Side-chain changes in a minibinder against a cyclic nucleotide-binding domain-containing protein

A surface that mixes exposed hydrophobic side chains with charges of both signs poses a chemical problem: a binder must cover the greasy parts without leaving buried charges unpaired. The site examined here, on a cyclic nucleotide-binding domain-containing protein from Desulfocapsaceae, was such a surface. All structures and binding outcomes were predicted in silico, and none was measured.

Target sequence: MSWSQENGNRPVPELQQNLEILKEVPFFEGFPPEVMKLLAYLSVRGDYEEGDILFETGDDPGIAFAVVTGELAVYREGNKGEERLRSYNQGEFLGTFSLIGPMPSLFTMKATTTTRLLIVNREQFSKVMDQHKELGPLLRKAILKQLRRWEQANIEELESCCLQKVGVTLL

Starting binder sequence: MEKKLKKLKKELKKIVKDIKKLWKKWENSDSDGGFYDELGEILKKALEFNKKYQEYQIEVKKMLEEEKK

Predicted complex (target, then binder):
């Protein structure tokens, strides 16, 4: 046996980890293996300490990301200072619509502990899709599925008259 | 107060309806040429919804605080 990935500091083990993480993301369901490998190659890791700000209200983050380890939370400015609205943990993939077009954030996102992300950049994603235009129908299907989830979450909040589940789902 | 919330809720439902119309139009389009234009319209409406929803949440909080008096 030899996993060359186990032989030291080479990027290959991280690249394989990135691929495995991206394969678990429902948004990419059905993407061809070669496209997934390219996305994994172009993805980067981001490391954050407790209290670090990923982006602030009004920023266009231009990224989607998976929480590999740690925890993020979103905040809104309220009358008594910042209000924590929701947290995100390992296994969650966020910011899907930010890959597609400008998406100014309505919230500030911070790491609440030492956190590692796998980051997909909009510019790189767009280049991959431009190189693989045959994936247009698949991408359309993925986006529609995400829009449906967003719509259902927001309609449920609207009908409840309750604000416990604030519509803080990242677009 | 209740009238304002009712109006905001009605506006939110209208935005969702507009998104569904654009969504159906986009789903039925026959080429990738319209893909980004129509998607851009949908995303702009989704952002409009989220912004209006924040406004709605603020008004609901105001109403609940006034009822606690």
């Amino acid at each position: 046996m030899s996993w060359s990935q186990e032989n030291g500091n080479r990027p290959v083990p991280e690249l394989q980890q990135n691929l495995e993480i991206l394969k678990e993301v429902p948004f990419f369901e059905g993407f061809p293996p070669e496209v997934m490998k390219l996305l994994a190659y172009l993805s980067v890791r981001g490391d954050y300490e407790e209290g670090d700000i990923l982006f602030e209200t009004g920023d266009d983050p231009g990224i989607a990301f998976a929480v590999v380890t740690g925890e993020l939370a979103v905040y809104r400015e309220g009358n008594k200072g910042e209000e924590r609205l929701r947290s995100y943990n390992q296994g969650e993939f966020l910011g899907t619509f930010s890959l597609i077009g400008p998406m100014p954030s309505l919230f500030t996102m911070k790491a609440t502990t030492t956190t590692r992300l796998l980051i997909v950049n909009r510019e790189q994603f767009s280049k991959v899709m431009d190189q693989h235009k045959e994936l247009g129908p698949l991408l359309r299907k993925a986006i529609l599925k995400q829009l449906r989830r967003w719509e259902q979450a927001n309609i449920e909040e609207l009908e409840s008259c309750c604000l416990q589940k604030v519509g803080v789902t990242l677009l | 107060m209740e009238k304002k919330l009712k109006k905001l809720k009605k506006e939110l439902k209208k935005i969702v309806k507009d998104i569904k119309k654009l969504w159906k139009k986009w789903e039925n389009s026959d080429s990738d040429g319209g893909f980004y234009d129509e998607l851009g319209e949908i995303l702009k409406k989704a952002l409009e919804f989220n912004k209006k929803y924040q406004e709605y949440q603020i008004e609901v909080k105001k109403m609940l605080e006034e009822e606690k008096k």

The binder had 69 residues, forming two helices joined by a loop. Mutations were always in the binder, and every residue numbered above 69 belongs to the target. Each mutant was made from, and compared with, the best design so far.

The first mutant changed Tyr53 to His and Lys61 to Trp in the second helix. Tyr53 had rested against target Glu157, Leu158 and Gly167, while Lys61 had paired with Glu83. With these mutations in place, predicted binding stayed about level. The mutant could not be placed reliably on the target, so the result had no structural explanation, and the starting design was retained.

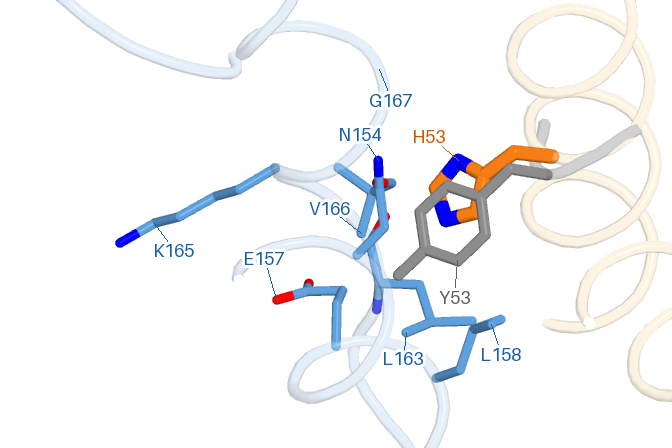
Tyr53 to His, with the old side chain in gray, the new one in orange, and target residues including Glu157, Leu158 and Gly167 in blue. Here and below, any dashes link polar atoms that lie close in one sampled model; only those that persist from model to model count as bonds in the text.

In the first helix, Trp23 to Glu was combined with Trp26 to Phe. Trp23 had lain against target Leu144 and Arg148, and Trp26 against Arg140, Ile143 and Leu144. Their effect was a large boost in predicted binding, and both were carried forward. Glu23 formed a salt bridge with Arg148 and touched Leu144 and Leu147, despite lying near the like charge of Glu151. Phe26 preserved the tryptophan's contacts. Charge pairing and reduced bulk may both have helped, but their contributions could not be separated.

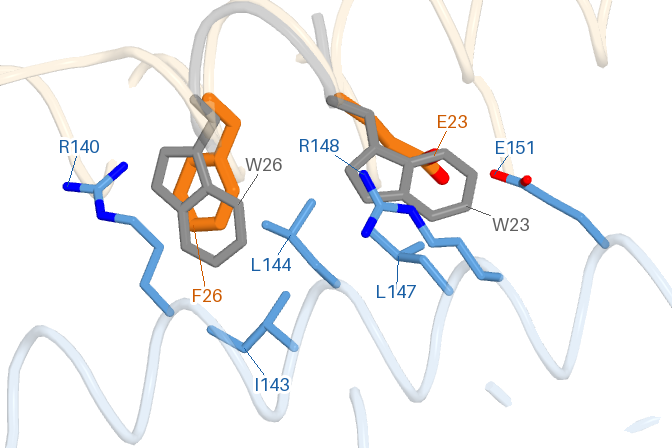
Trp23 to Glu and Trp26 to Phe, with target Arg140, Leu144 and Arg148.

Phe26 to Glu and Ser31 to Tyr replaced the ring lying on target Arg140, Ile143 and Leu144 and a loop residue that grazed Arg140. When evaluated, the pair hurt predicted binding severely and was discarded. Glu26 formed a salt bridge with Arg140, and Tyr31 leaned on the same arginine, but position 26 lost Ile143 and hydrophobic contacts nearby also lapsed. An ion pair was probably a poor substitute for covering this nonpolar patch.

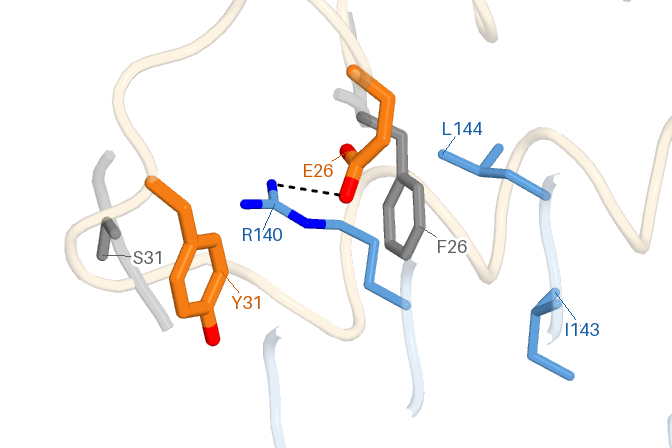
Phe26 to Glu and Ser31 to Tyr, with target Arg140, Ile143 and Leu144.

Asn50 to Glu came with Tyr53 to Lys. Asn50 had only brushed target Leu106, Trp150 and Thr169, and Tyr53 had contacted Leu158. Applied to this binder, the mutations yielded a tighter predicted complex, and both were kept. Glu50 hydrogen-bonded to Trp150 and lay against Leu106 and Leu170. Lys53 formed a salt bridge with Glu157 and hydrogen bonds to Asn154 and the Val166 backbone. Both seemed to suit their surroundings, offering an acceptor to the indole and a positive donor to an oxygen-rich region.

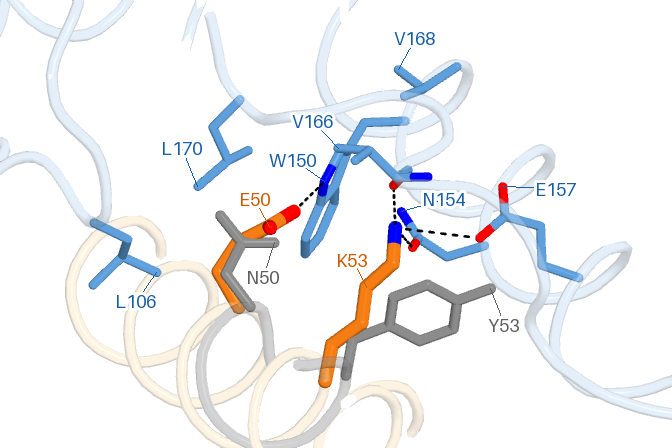
Asn50 to Glu and Tyr53 to Lys, with target Trp150, Asn154 and Glu157.

Glu23 to Met and Phe49 to Ala altered the partner of target Arg148 and a ring spanning Trp150, Asn154 and Leu158. The prediction was that making them would compromise binding, and they were dropped. Met23 touched Leu147 and Arg148 without a salt bridge, and Ala49 reached only Trp150. Either the lost charge pair or the reduced packing could have been responsible.

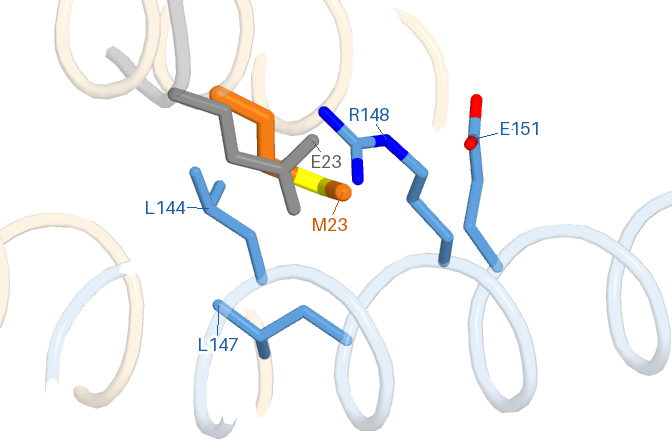
Glu23 to Met, with target Leu144, Leu147, Arg148 and Glu151.

Leu47 to Val and Lys53 to Glu changed a contact with target Pro104 and the lysine bonded to Asn154, Glu157 and Val166. This mutant was predicted to perform worse than the best design so far and was set aside. Val47 made only glancing contacts, while Glu53 lost the lysine's bonds and faced Glu157. Repulsion between the acids was a likely cause, although the shorter valine may have contributed.

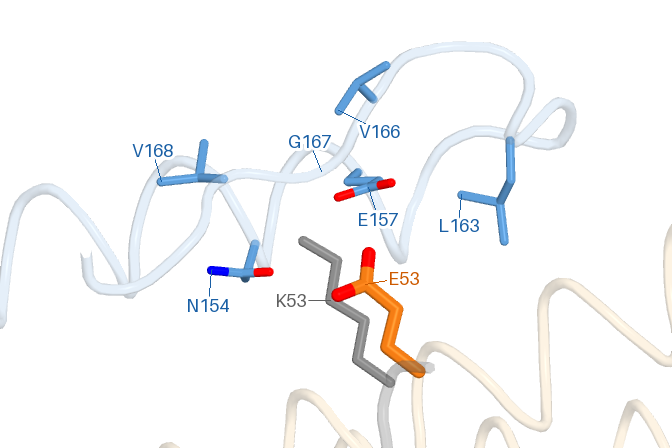
Lys53 to Glu, with target Asn154, Glu157 and Val166.

Glu23 to Asp shortened the acid paired with target Arg148, and Gln57 to Asp replaced a residue hydrogen-bonded to Arg76 and the Lys165 backbone. With both in place, computed binding stayed level, and neither was kept. Asp23 maintained the salt bridge, suggesting that either acid could serve. Asp57 lost its hydrogen bonds and approached Glu157, and the contacts did not explain why this carried no evident cost.

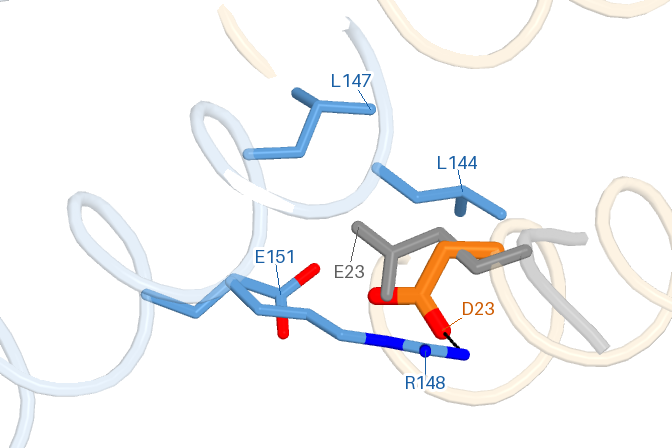
Glu23 to Asp, with target Leu144, Arg148 and Glu151.

The next mutant combined Glu38 to Gln, Leu47 to Lys and Gln54 to Thr. Glu38 had paired with target Arg140, Leu47 had touched Pro104, and Gln54 had skimmed Arg76, Leu106 and Phe107. Together they left predicted binding essentially as it was and were not adopted. The salt bridge disappeared, but hydrogen bonds from Lys47 to the Pro104 backbone and from Thr54 to Arg76 may have compensated.

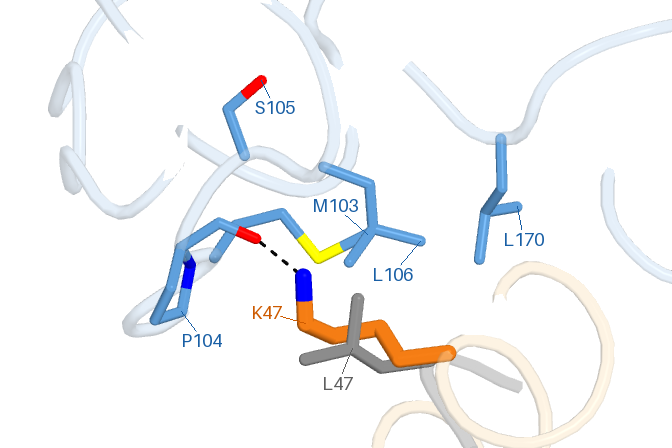
Leu47 to Lys, with target Met103, Pro104 and Leu106.

Lys13 to Arg and Leu43 to Met involved a salt bridge with target Glu159 and packing against Phe97 and Met103, respectively. On evaluation, they neither helped nor hurt modelled binding and were left out. Arg13 lost the salt bridge, which was perhaps dispensable, while Met43 covered the same residues as the similarly hydrophobic leucine.

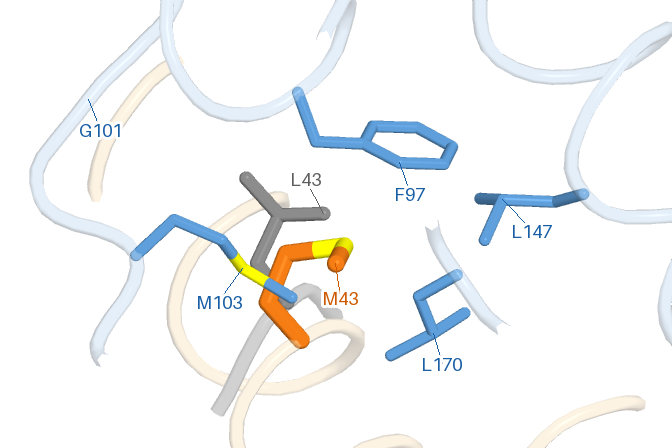
Leu43 to Met, with target Phe97 and Met103.

Val16 to Leu, Phe35 to Trp and Ala46 to Met enlarged three side chains. Val16 had touched target Ile155, Phe35 had met Leu139 and Arg140, and Ala46 had faced Trp150 and Leu170. The mutations yielded a binder predicted to be tighter, and all were carried forward. Leu16 now contacted Trp150, Trp35 kept the phenylalanine's partners, and Met46 reached Phe97, Leu147, Trp150 and Leu171. Fuller hydrophobic packing was a plausible reason, though no single mutation could be credited.

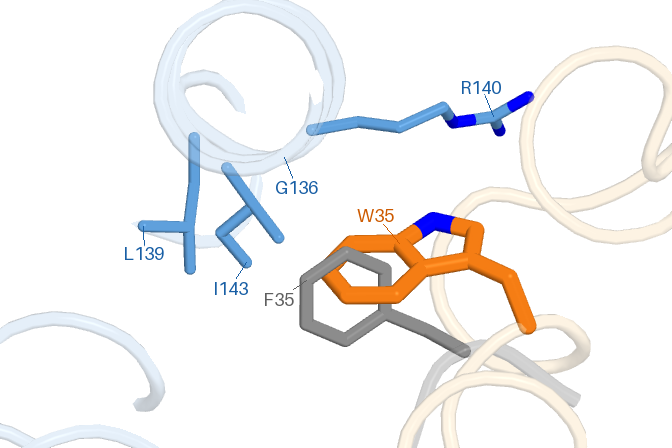
Phe35 to Trp, with target Leu139, Arg140 and Ile143.

Asn28 to Lys, Leu47 to Tyr and Ile58 to Leu followed. Asn28 and Ile58 had grazed target Arg140 and Arg76, respectively, while Leu47 had covered Met103, Pro104 and Leu106. Binding was expected to be largely untouched if they were made, and they were not retained. Lys28 remained marginal, Tyr47 lost Met103, and Leu58 settled against Arg76, small shifts that may have cancelled.

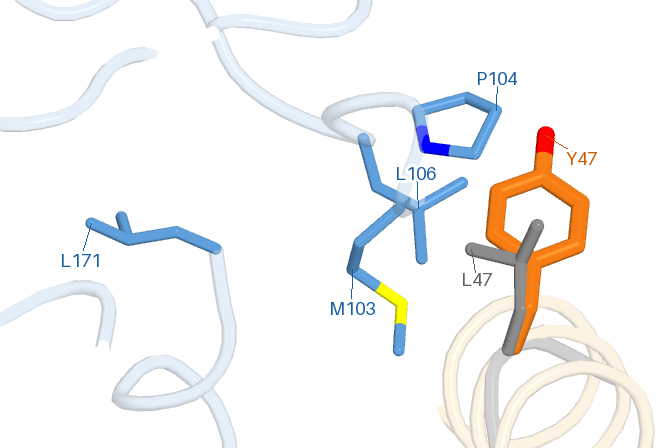
Leu47 to Tyr, with target Met103, Pro104 and Leu106.

Asp37 to Ser, in the second helix, and Lys68 to Gln, near the chain's end, replaced residues with no lasting target contact. The mutant performed on par with the best design so far in the prediction and was not kept. Neither new residue engaged the target, which probably explained the result.

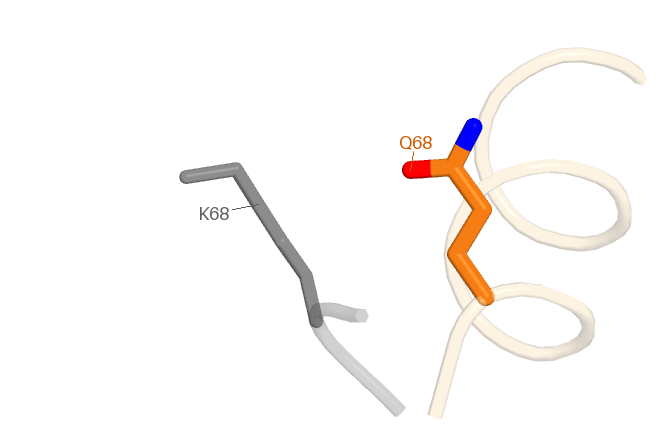
Lys68 to Gln, with the old binder laid onto the new pose and no target residue near enough to draw.

Gln57 to His, Ile58 to Leu and Leu64 to Ile lay toward the end of the second helix. Gln57 had hydrogen-bonded to target Glu157 and the Gly167 backbone, Ile58 had brushed Arg76, and Leu64 had touched Leu163. With these in place, predicted binding held level, and none was adopted. His57 reproduced the hydrogen bonds, Leu58 met Arg76, and Ile64 moved to Gln164, apparently an even exchange.

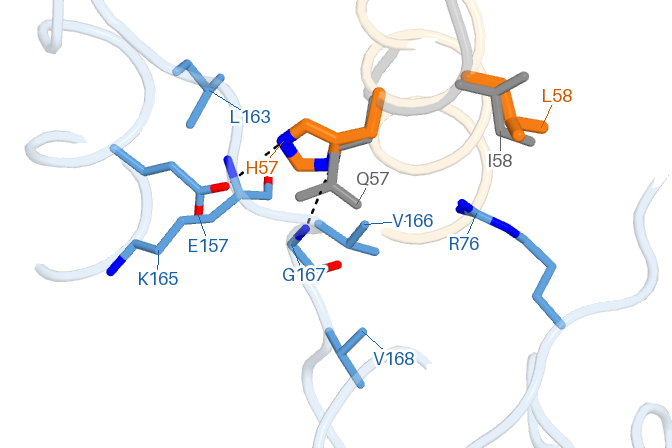
Gln57 to His and Ile58 to Leu, with target Arg76, Glu157 and Gly167.

Ile58 to Leu recurred with Leu64 to Gln, again changing a faint contact with target Arg76 and a firmer one with Leu163. The pair left computed binding much as it was and was not kept. Leu58 only grazed Arg76 and Gln64 scarcely reached Gln164, suggesting that hydrophobic packing at position 64 mattered little.

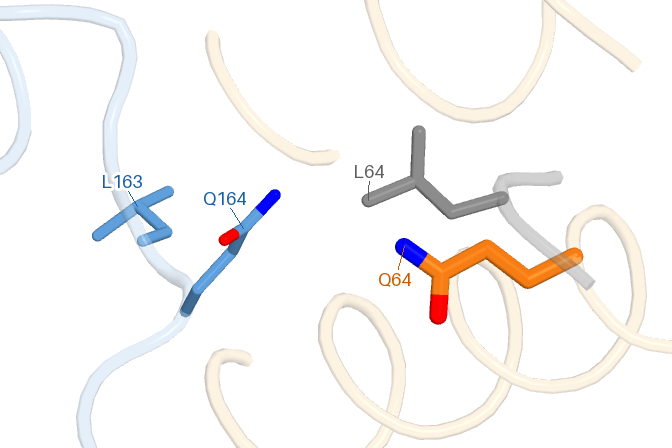
Leu64 to Gln, with target Leu163 and Gln164.

Val60 to Trp and Lys61 to Asn replaced a light contact with target Cys162 and Leu163 and a salt bridge with Glu83. When evaluated, they neither helped nor hurt predicted binding and were left out. Trp60 lay against Cys161 and Cys162, but the loss of the salt bridge and of some packing elsewhere may have offset this.

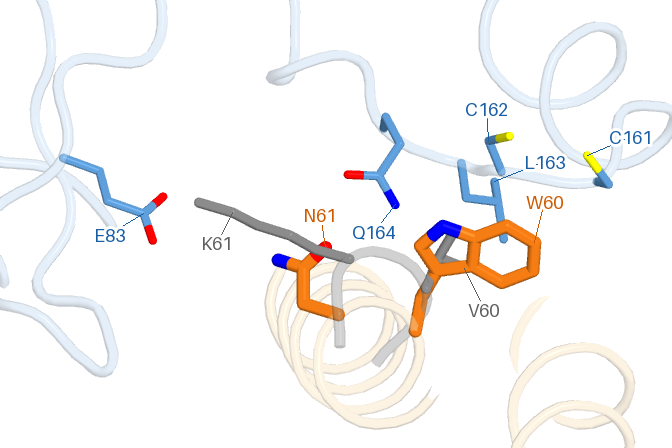
Val60 to Trp and Lys61 to Asn, with target Glu83, Cys161 and Cys162.

Lys13 to Ala came with Phe26 to Leu. Lys13 had by then only skimmed target Leu158, while Phe26 had covered Arg140, Ile143 and Leu144. They yielded a binder predicted to be equivalent to the best design so far, which was retained. Leu26 lost Ile143 but kept Arg140 and Leu144, so an aromatic ring appeared unnecessary there.

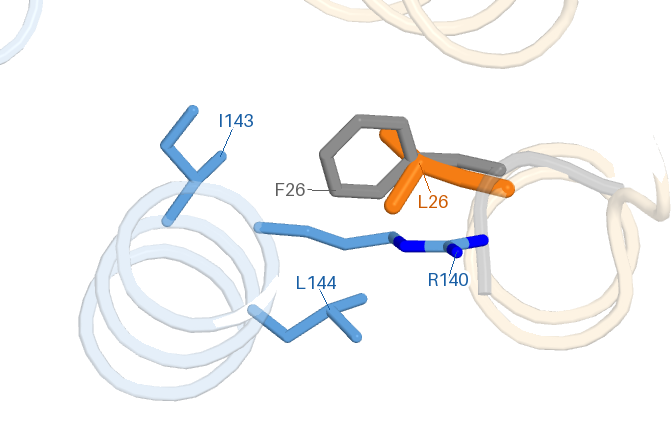
Phe26 to Leu, with target Arg140, Ile143 and Leu144.

Glu23 to Asp returned alongside Gln54 to Glu. Glu23 had paired with target Arg148, and Gln54 had hydrogen-bonded to Arg76 and touched Phe107. The prediction was that making both would leave binding about the same, and they were not adopted. Asp23 again preserved the ion pair. Glu54 traded its hydrogen bond for a salt bridge with Arg76, perhaps gaining little because a charge is costly to remove from water.

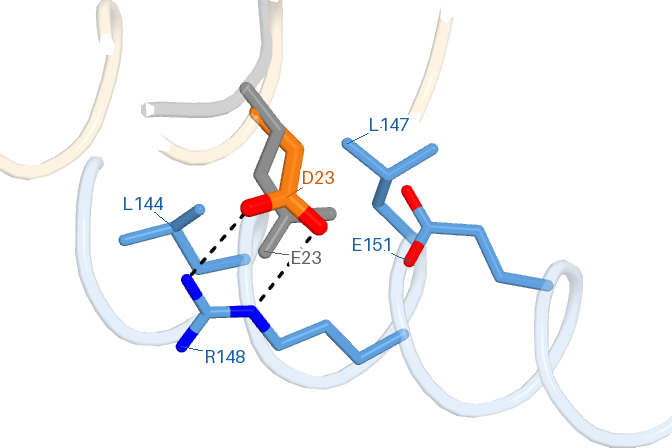
Glu23 to Asp, with target Leu147, Arg148 and Glu151.

Leu47 to Phe and Leu64 to Ile changed the leucine on target Met103, Pro104 and Leu106 and the one on Leu163. Against the target, this mutant was predicted to perform on par with the best design so far and was not kept. Phe47 held Pro104 and Leu106, whereas Ile64 made no stable contact, again suggesting tolerant positions.

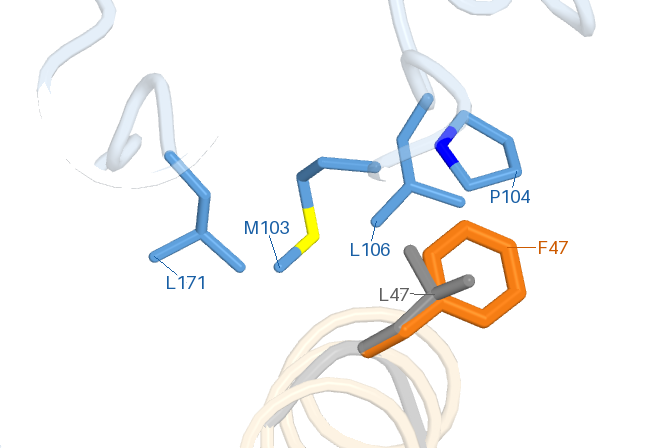
Leu47 to Phe, with target Met103, Pro104 and Leu106.

The best design overall carried Val16 to Leu, Trp23 to Glu, Trp26 to Phe, Phe35 to Trp, Ala46 to Met, Asn50 to Glu and Tyr53 to Lys. It was predicted to bind far better than the starting design, and its interface was modelled with confidence.

Final binder sequence: MEKKLKKLKKELKKILKDIKKLEKKFENSDSDGGWYDELGEILKKMLEFEKKKQEYQIEVKKMLEEEKK

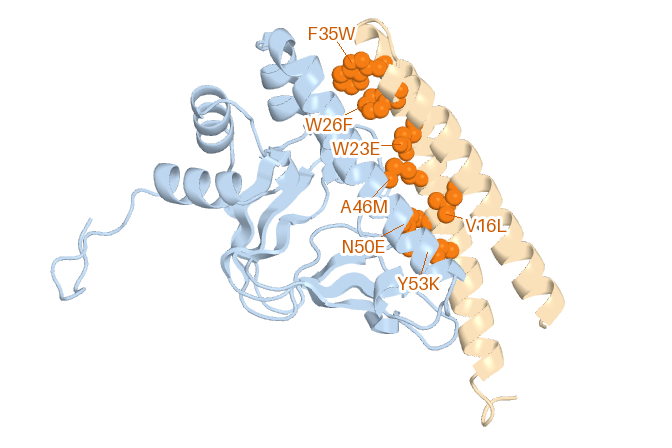
The whole final complex, with the target in pale blue, the binder in pale orange, and side chains that differ from the start as orange spheres.

The predictions favored broad hydrophobic coverage of the target helix running through Leu139, Ile143, Leu144, Leu147 and Trp150, and of neighboring Phe97 and Ile100. Binder Leu16, Ile19, Phe26, Trp35, Leu39, Ile42, Leu43, Met46 and Phe49 supplied it. Larger side chains at positions 16, 35 and 46 were favored as a group, and leucine at 26 or methionine at 43 was tolerated. Around this core, the predictions favored matched polar partners: an acid at 23 for target Arg148, a hydrogen-bond acceptor such as glutamate at 50 for Trp150, and lysine at 53 for Asn154 and Glu157.

The predictions disfavored mutants that put an acid at binder position 26 or 53, or that removed both the acid at 23 and the ring at 49. Position 47 accepted several long or bulky side chains, and the changes tried at 13 and from 54 onward brought no clear predicted gain. Because mutations always came in groups, each preference for a single position remained an inference.